Q: The target is an SCP2 domain-containing protein from an Acidimicrobiia bacterium, possibly just one domain of it: MVRFLSPEWVAAATDALQSAGVTTDGGPPLVIQQVVEHPDGIRSTYRIRLDADGAEALGGFSGDATVVYRQSYEVASGIAGGELDAHVEFLMGRVVVSGDTKALVGHRAALERLSTALTGLREITDF

The starting design is a 65-residue minibinder: MKRKLSAEDRRLIIDAFARGLSWIRTGSSSPREAFSAPAVLAFVKENDPERFEQLEALLRRLRAA

Predicted complex (target, then binder):
Amino acid sequence: MVRFLSPEWVAAATDALQSAGVTTDGGPPLVIQQVVEHPDGIRSTYRIRLDADGAEALGGFSGDATVVYRQSYEVASGIAGGELDAHVEFLMGRVVVSGDTKALVGHRAALERLSTALTGLREITDF
Amino acid sequence: MKRKLSAEDRRLIIDAFARGLSWIRTGSSSPREAFSAPAVLAFVKENDPERFEQLEALLRRLRAA
């Protein structure tokens, strides 16, 4: 078991993405920044970088991420644990997306595979 | 919010999200807006008012829960 959003979880996320063969499928590179706001005001940050050759998860900020997702710990853990639907949380205003959002459209299939691989981590994740 | 969505409700939500993404991709007519819930809902309202009414009713119920 690894704690959600820990360095160990980020490493497990990289393994999951690589085992699933997640790539941009020939599209341009994409960096997705995740910002998770905890109830105590602390923020956990990690990002996913993907290109034609593969994907990896990295801890921390990148100032030049393609898009940024912002959400609370409750929302992030609910989505990762399968209790909440990400599309619902977006439409409810609980997941805020900024940056070059057109890049998301061009990578729709890759993003679905990415989401599936990361959701599979719930079996080994301690929330 | 802890309520479980029916399969039909989930499809309505996913379709709205997909329509919003398609709209952002083809946003050739106006200055670019950030991809946001209000923008997606406005697009659905303009292009499919009946579906918008269903979607808004669902979201109102989820907010009230």
């Amino acid at each position: 078991m690894v704690r959600f959003l820990s360095p160990e979880w980020v490493a497990a996320a990289t393994d999951a993405l690589q085992s699933a063969g997640v790539t941009t499928d020939g599209g341009p590179p994409l960096v997705i920044q995740q910002v998770v706001e905890h109830p105590d005001g602390i923020r956990s940050t990690y990002r996913i970088r993907l290109d034609a050759d593969g994907a990896e998860a990295l801890g921390g900020f990148s100032g030049d991420a393609t898009v940024v997702y912002r959400q609370s710990y409750e929302v992030a853990s609910g989505i990762a644990g399968g209790e909440l639907d990400a599309h619902v949380e977006f439409l409810m205003g609980r997941v805020v997306v900024s940056g070059d959002t057109k890049a998301l459209v061009g990578h729709r299939a890759a993003l679905e595979r990415l989401s599936t691989a990361l959701t599979g981590l719930r079996e080994i994740t301690d929330f | 919010m802890k309520r479980k969505l029916s399969a039909e409700d989930r499809r309505l939500i996913i379709d709205a999200f997909a329509r919003g993404l398609s709209w952002i991709r083809t946003g050739s007519s106006s200055p670019r807006e950030a991809f946001s819930a209000p923008a997606v809902l406005a697009f659905v309202k303009e292009n499919d008012p009946e579906r918008f009414e269903q979607l808004e009713a669902l979201l109102r119920r989820l907010r009230a829960a």

How does it sit?

A: The structures, like every verdict on binding, are computed rather than measured. Residues named here with numbers above 65 belong to the target, the rest to the binder.

On binder helix 1, R10 forms a salt bridge with D85, while I13, I14 and F17 gather around H87. Further along, I24 meets K102 and R25 meets V105. Loop residues L5 and F35 touch V88 and F90/T101, respectively. Helices 2 and 3 cover L91 with A37, V40 and L59, and M92 with L62 and R63.

Q: Is A37T/L59E/L62V favourable or unfavourable for binding?

A: Strongly unfavourable, by prediction, with no reliable bound structure. The original residues cover the target's hydrophobic V88, L91 and M92. Adding polarity and charge there may be costly, but the three effects can't be separated.

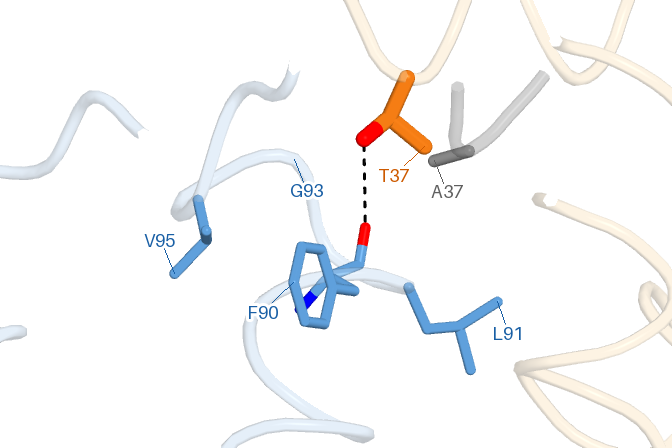
A37T beside target F90 and L91, with the old side chain gray, the new one orange and target residues blue. Throughout, dashed lines are the polar contacts of just the one model drawn; the description keeps to bonds found in a majority of the models.

Q: Up, down or flat after R10N/L21V/R63T?

A: Predicted binding is far down, and the binder's placement becomes uncertain. Asparagine cannot keep R10's salt bridge to D85, valine shortens a side chain grazing L104 and V105, and threonine shortens one resting on M92. Any could contribute.

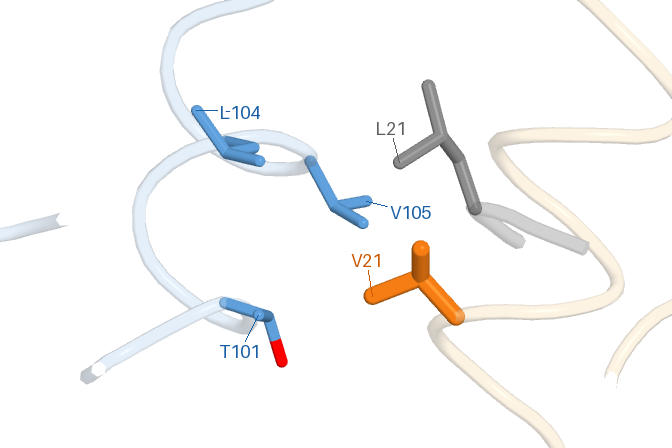
L21V near target T101, L104 and V105.

Q: Does the I14E variant bind more tightly than the running best?

A: Yes, in the prediction. Glutamate keeps isoleucine's contact with H87 and adds a hydrogen bond to it, which may outweigh having the negative D85 nearby. Binder K2 also gains a backbone hydrogen bond with E83, and L21 reaches R108. I14E carries forward.

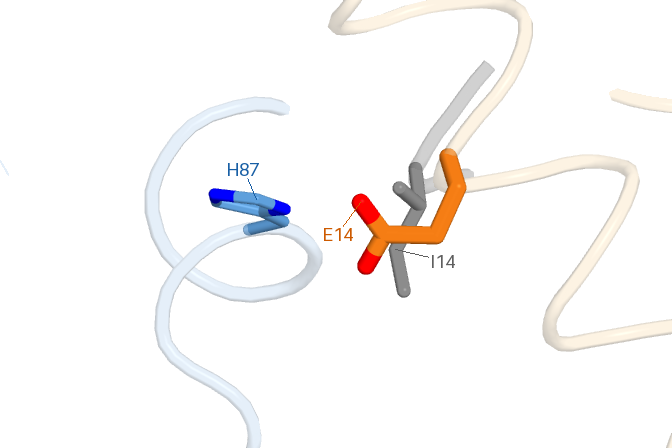
I14E beside target H87.

Q: Would A18Y be worth keeping?

A: Yes, predicted binding improves. Alanine on helix 1 only brushes R108, whereas tyrosine's ring lies against both H87 and R108, plausibly filling unused space. E14 trades its H87 hydrogen bond for a salt bridge with R108, though it nears the negative E112. L21 gains L104 and K2 loses E83. The running best is now I14E/A18Y.

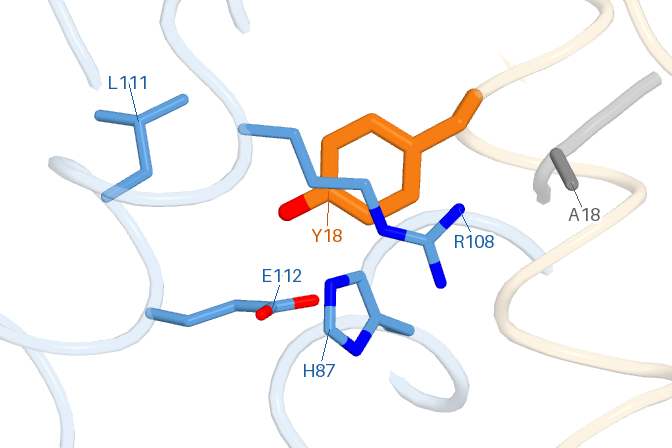
A18Y among target H87, R108, L111 and E112.

Q: Is K2L/Y18L/L55F bad news for binding?

A: Yes, very bad in the model, which finds no dependable complex. K2 and L55 have only marginal contacts, with E83 and L91. Losing Y18's ring against H87 and R108 is a plausible cause, but this trial doesn't isolate it.

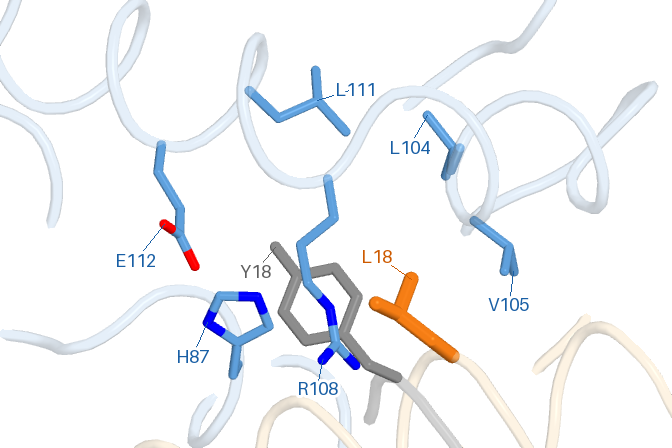
Y18L near target H87, R108 and L111.

Q: Is R25I favourable or unfavourable?

A: Unfavourable, as computed. Both side chains on helix 1 touch V105, so the contacts don't explain the loss.

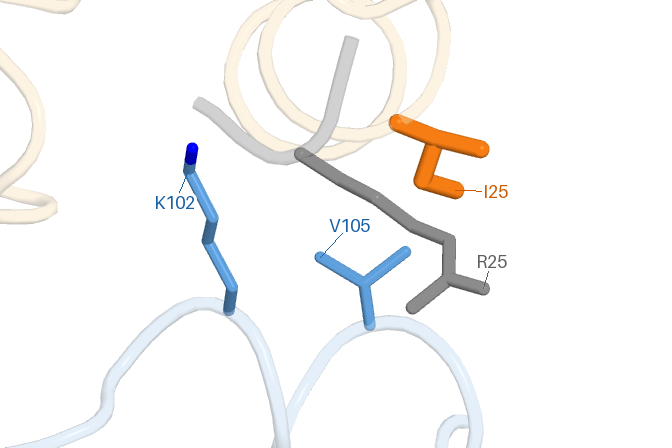
R25I beside target K102 and V105.

Q: Up, down or flat with I13Y?

A: Down, in the prediction. Tyrosine meets H87, V88 and L91 just as isoleucine does, and binder L41 gains contact with L91. The larger, more polar ring may fit this spot less comfortably.

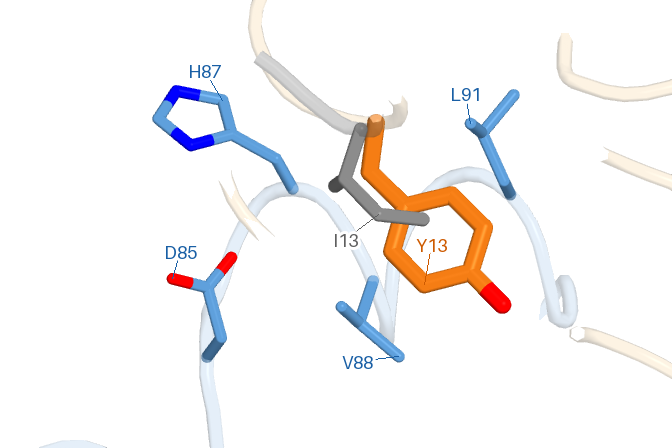
I13Y among target H87, V88 and L91.

Q: Does L41F bind more tightly than the running best?

A: No, it is predicted to be weaker. The ring on helix 2 makes fuller contact with L91 than leucine does, but binder L59 loses its own hold there. One contact seems to come at another's expense.

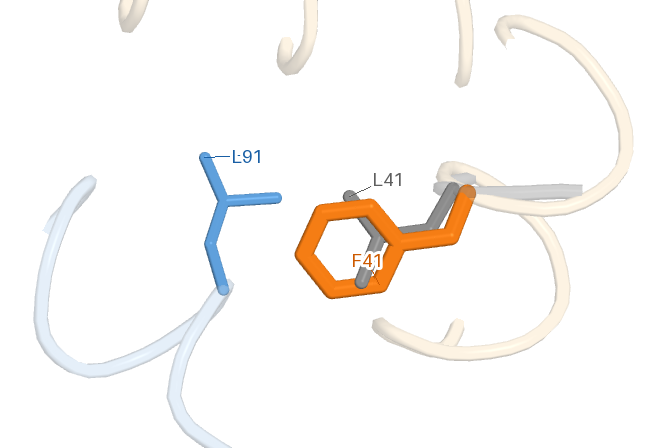
L41F beside target L91.

Q: Would L62F be worth adopting?

A: No, modelled binding declines. Leucine on helix 3 now touches V88, and phenylalanine adds M92. K2 regains E83, but Y18 leaves H87, suggesting that the extra bulk shifts how the binder sits.

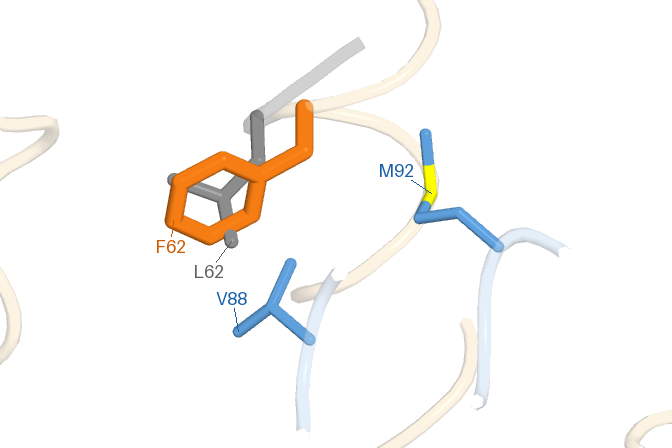
L62F beside target V88 and M92.

Q: Is I13L bad news?

A: Yes, by prediction. Leucine keeps V88 but loses H87 and L91, and Y18 also parts from H87. The two side chains are the same size, so shape probably matters.

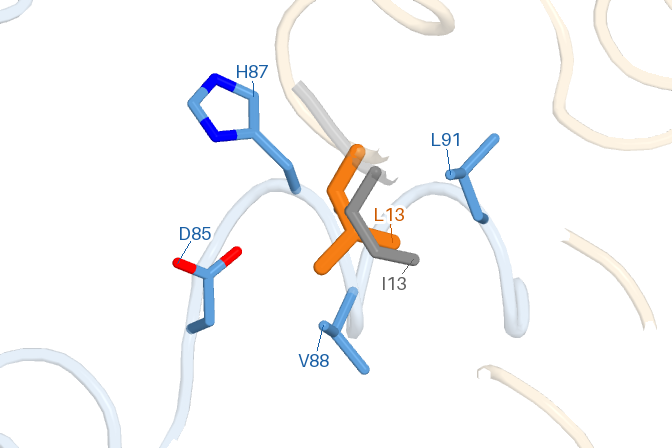
I13L near target H87, V88 and L91.

Q: Is R63T alone favourable or unfavourable?

A: It is predicted to be unfavourable, though less severely than the earlier triple containing it. Threonine still touches M92, but Y18 loses H87. Arginine's long chain may seat helix 3 better.

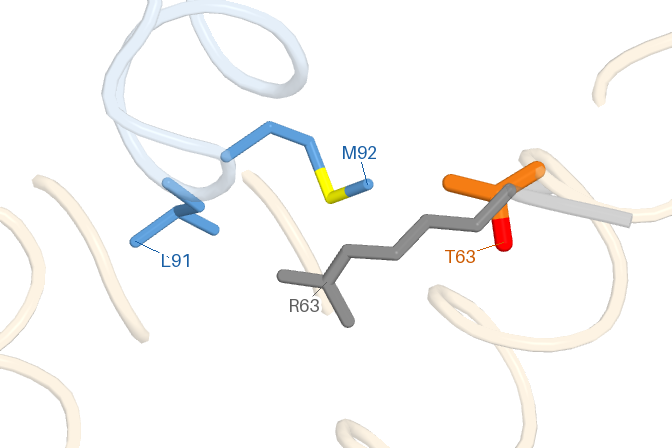
R63T beside target L91 and M92.

Q: Up, down or flat for L21Y?

A: Far down in the computation, with no trustworthy placement. Leucine on helix 1 nestles against T101 and L104, where there may be too little room for tyrosine.

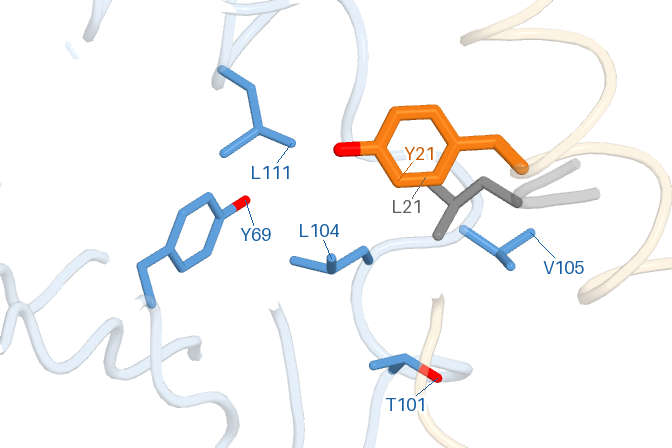
L21Y near target T101, L104 and V105.

Q: Does L21K bind more tightly than the running best?

A: No, predicted binding is much weaker. Lysine keeps L104 and exchanges T101 for V105, while binder I13 loses L91. A charge probably suits this hydrophobic patch poorly, so both substitutions point to a compact, nonpolar side chain.

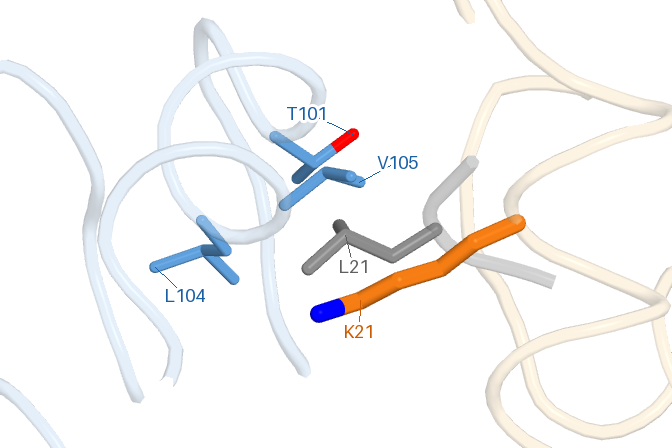
L21K among target T101, L104 and V105.

Q: Would I24L be worth keeping?

A: Not especially; predicted binding barely changes. Isoleucine's packing against K102 gives way to a backbone hydrogen bond with it, apparently an even trade. The running best keeps I24.

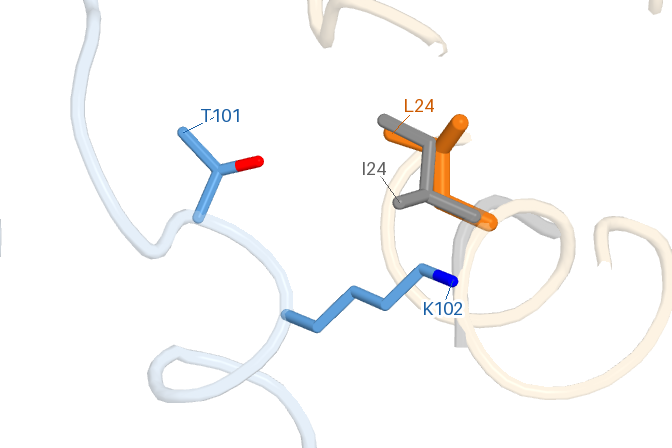
I24L beside target T101 and K102.

Q: Is S36Y bad news?

A: Yes, the predicted loss is large. This loop position only skims F90 with either residue, while binder R25 loses V105. A bulky ring might disturb the loop, though the contacts don't account for so big a drop.

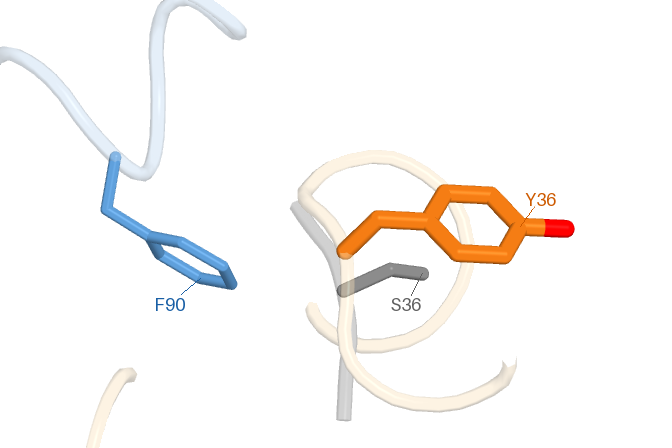
S36Y near target F90.

Q: Is I13A/S22D/E46R favourable or unfavourable?

A: Strongly favourable, by prediction. Alanine keeps H87 and V88 but gives up L91. Position 22 skims V105, and as aspartate also G106, while position 46 on helix 2 has no lasting target contact either way. Elsewhere, E14 settles against R108 and E112, Y18 reaches L111, and L62 loses V88.

A smaller residue at 13 may let helix 1 sit closer, but no mutation can be credited alone. All three join the running best.

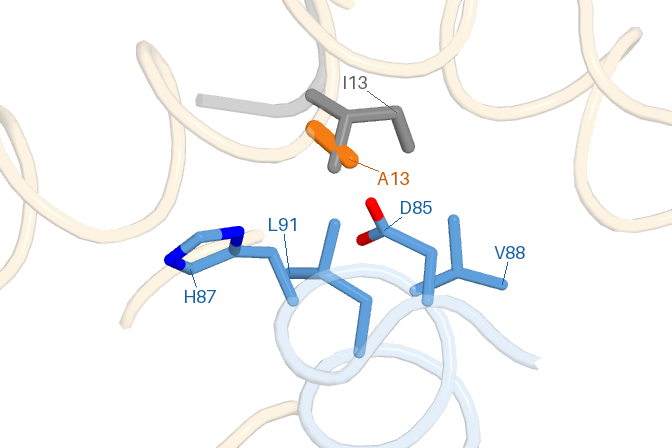
I13A near target H87, V88 and L91.

Q: Up, down or flat after L41K?

A: Down, as modelled. Leucine now rests against L91, and lysine replaces that contact with a hydrogen bond to L91's backbone, which seemingly doesn't compensate. Given the phenylalanine result too, moderate hydrophobic bulk appears to suit this position.

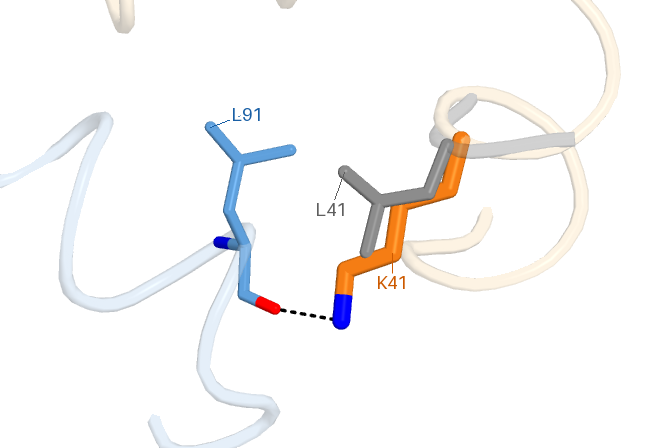
L41K beside target L91.

Q: Which design comes out best overall?

A: I13A/I14E/A18Y/S22D/E46R, which has a confidently modelled interface and is predicted to bind far better than the start. Its sequence is: MKRKLSAEDRRLAEDAFYRGLDWIRTGSSSPREAFSAPAVLAFVKRNDPERFEQLEALLRRLRAA

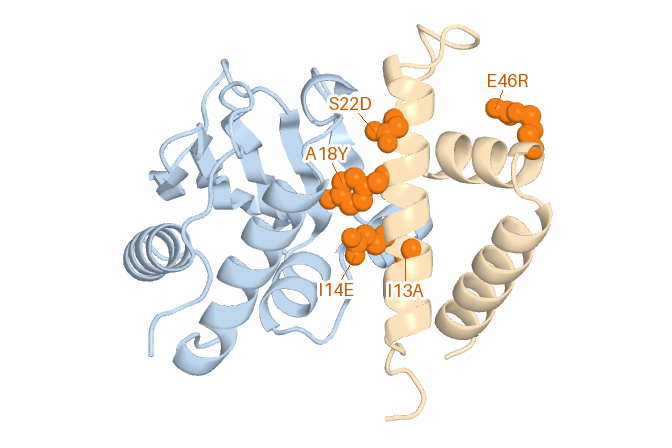
The whole final complex, with the target pale blue, the binder pale orange and side chains that differ from the start as orange spheres.

Q: What does this target want from a binder?

A: The predictions favour hydrophobic cover for the target's F90, L91 and M92. Binder F17, F35 and V40 meet F90; A37, V40, L41 and L59 surround L91; and L62 and R63 lie against M92. A compact, nonpolar L21 suits T101, L104 and V105, with R25 alongside.

Around H87 and R108, they favour an acid at binder position 14 and tyrosine at 18. In the final model, E14 and D15 form salt bridges with R108, Y18 hydrogen-bonds to E112, and R10 pairs with D85. Alanine at 13 is supported only together with D22 and R46.

They argue against aromatic rings at 13, 21, 36, 41 and 62, lysine at 21 or 41, leucine at 13, and replacing R25 with isoleucine or R63 with threonine. Added bulk helps predicted binding at 18, but elsewhere it often costs an existing contact.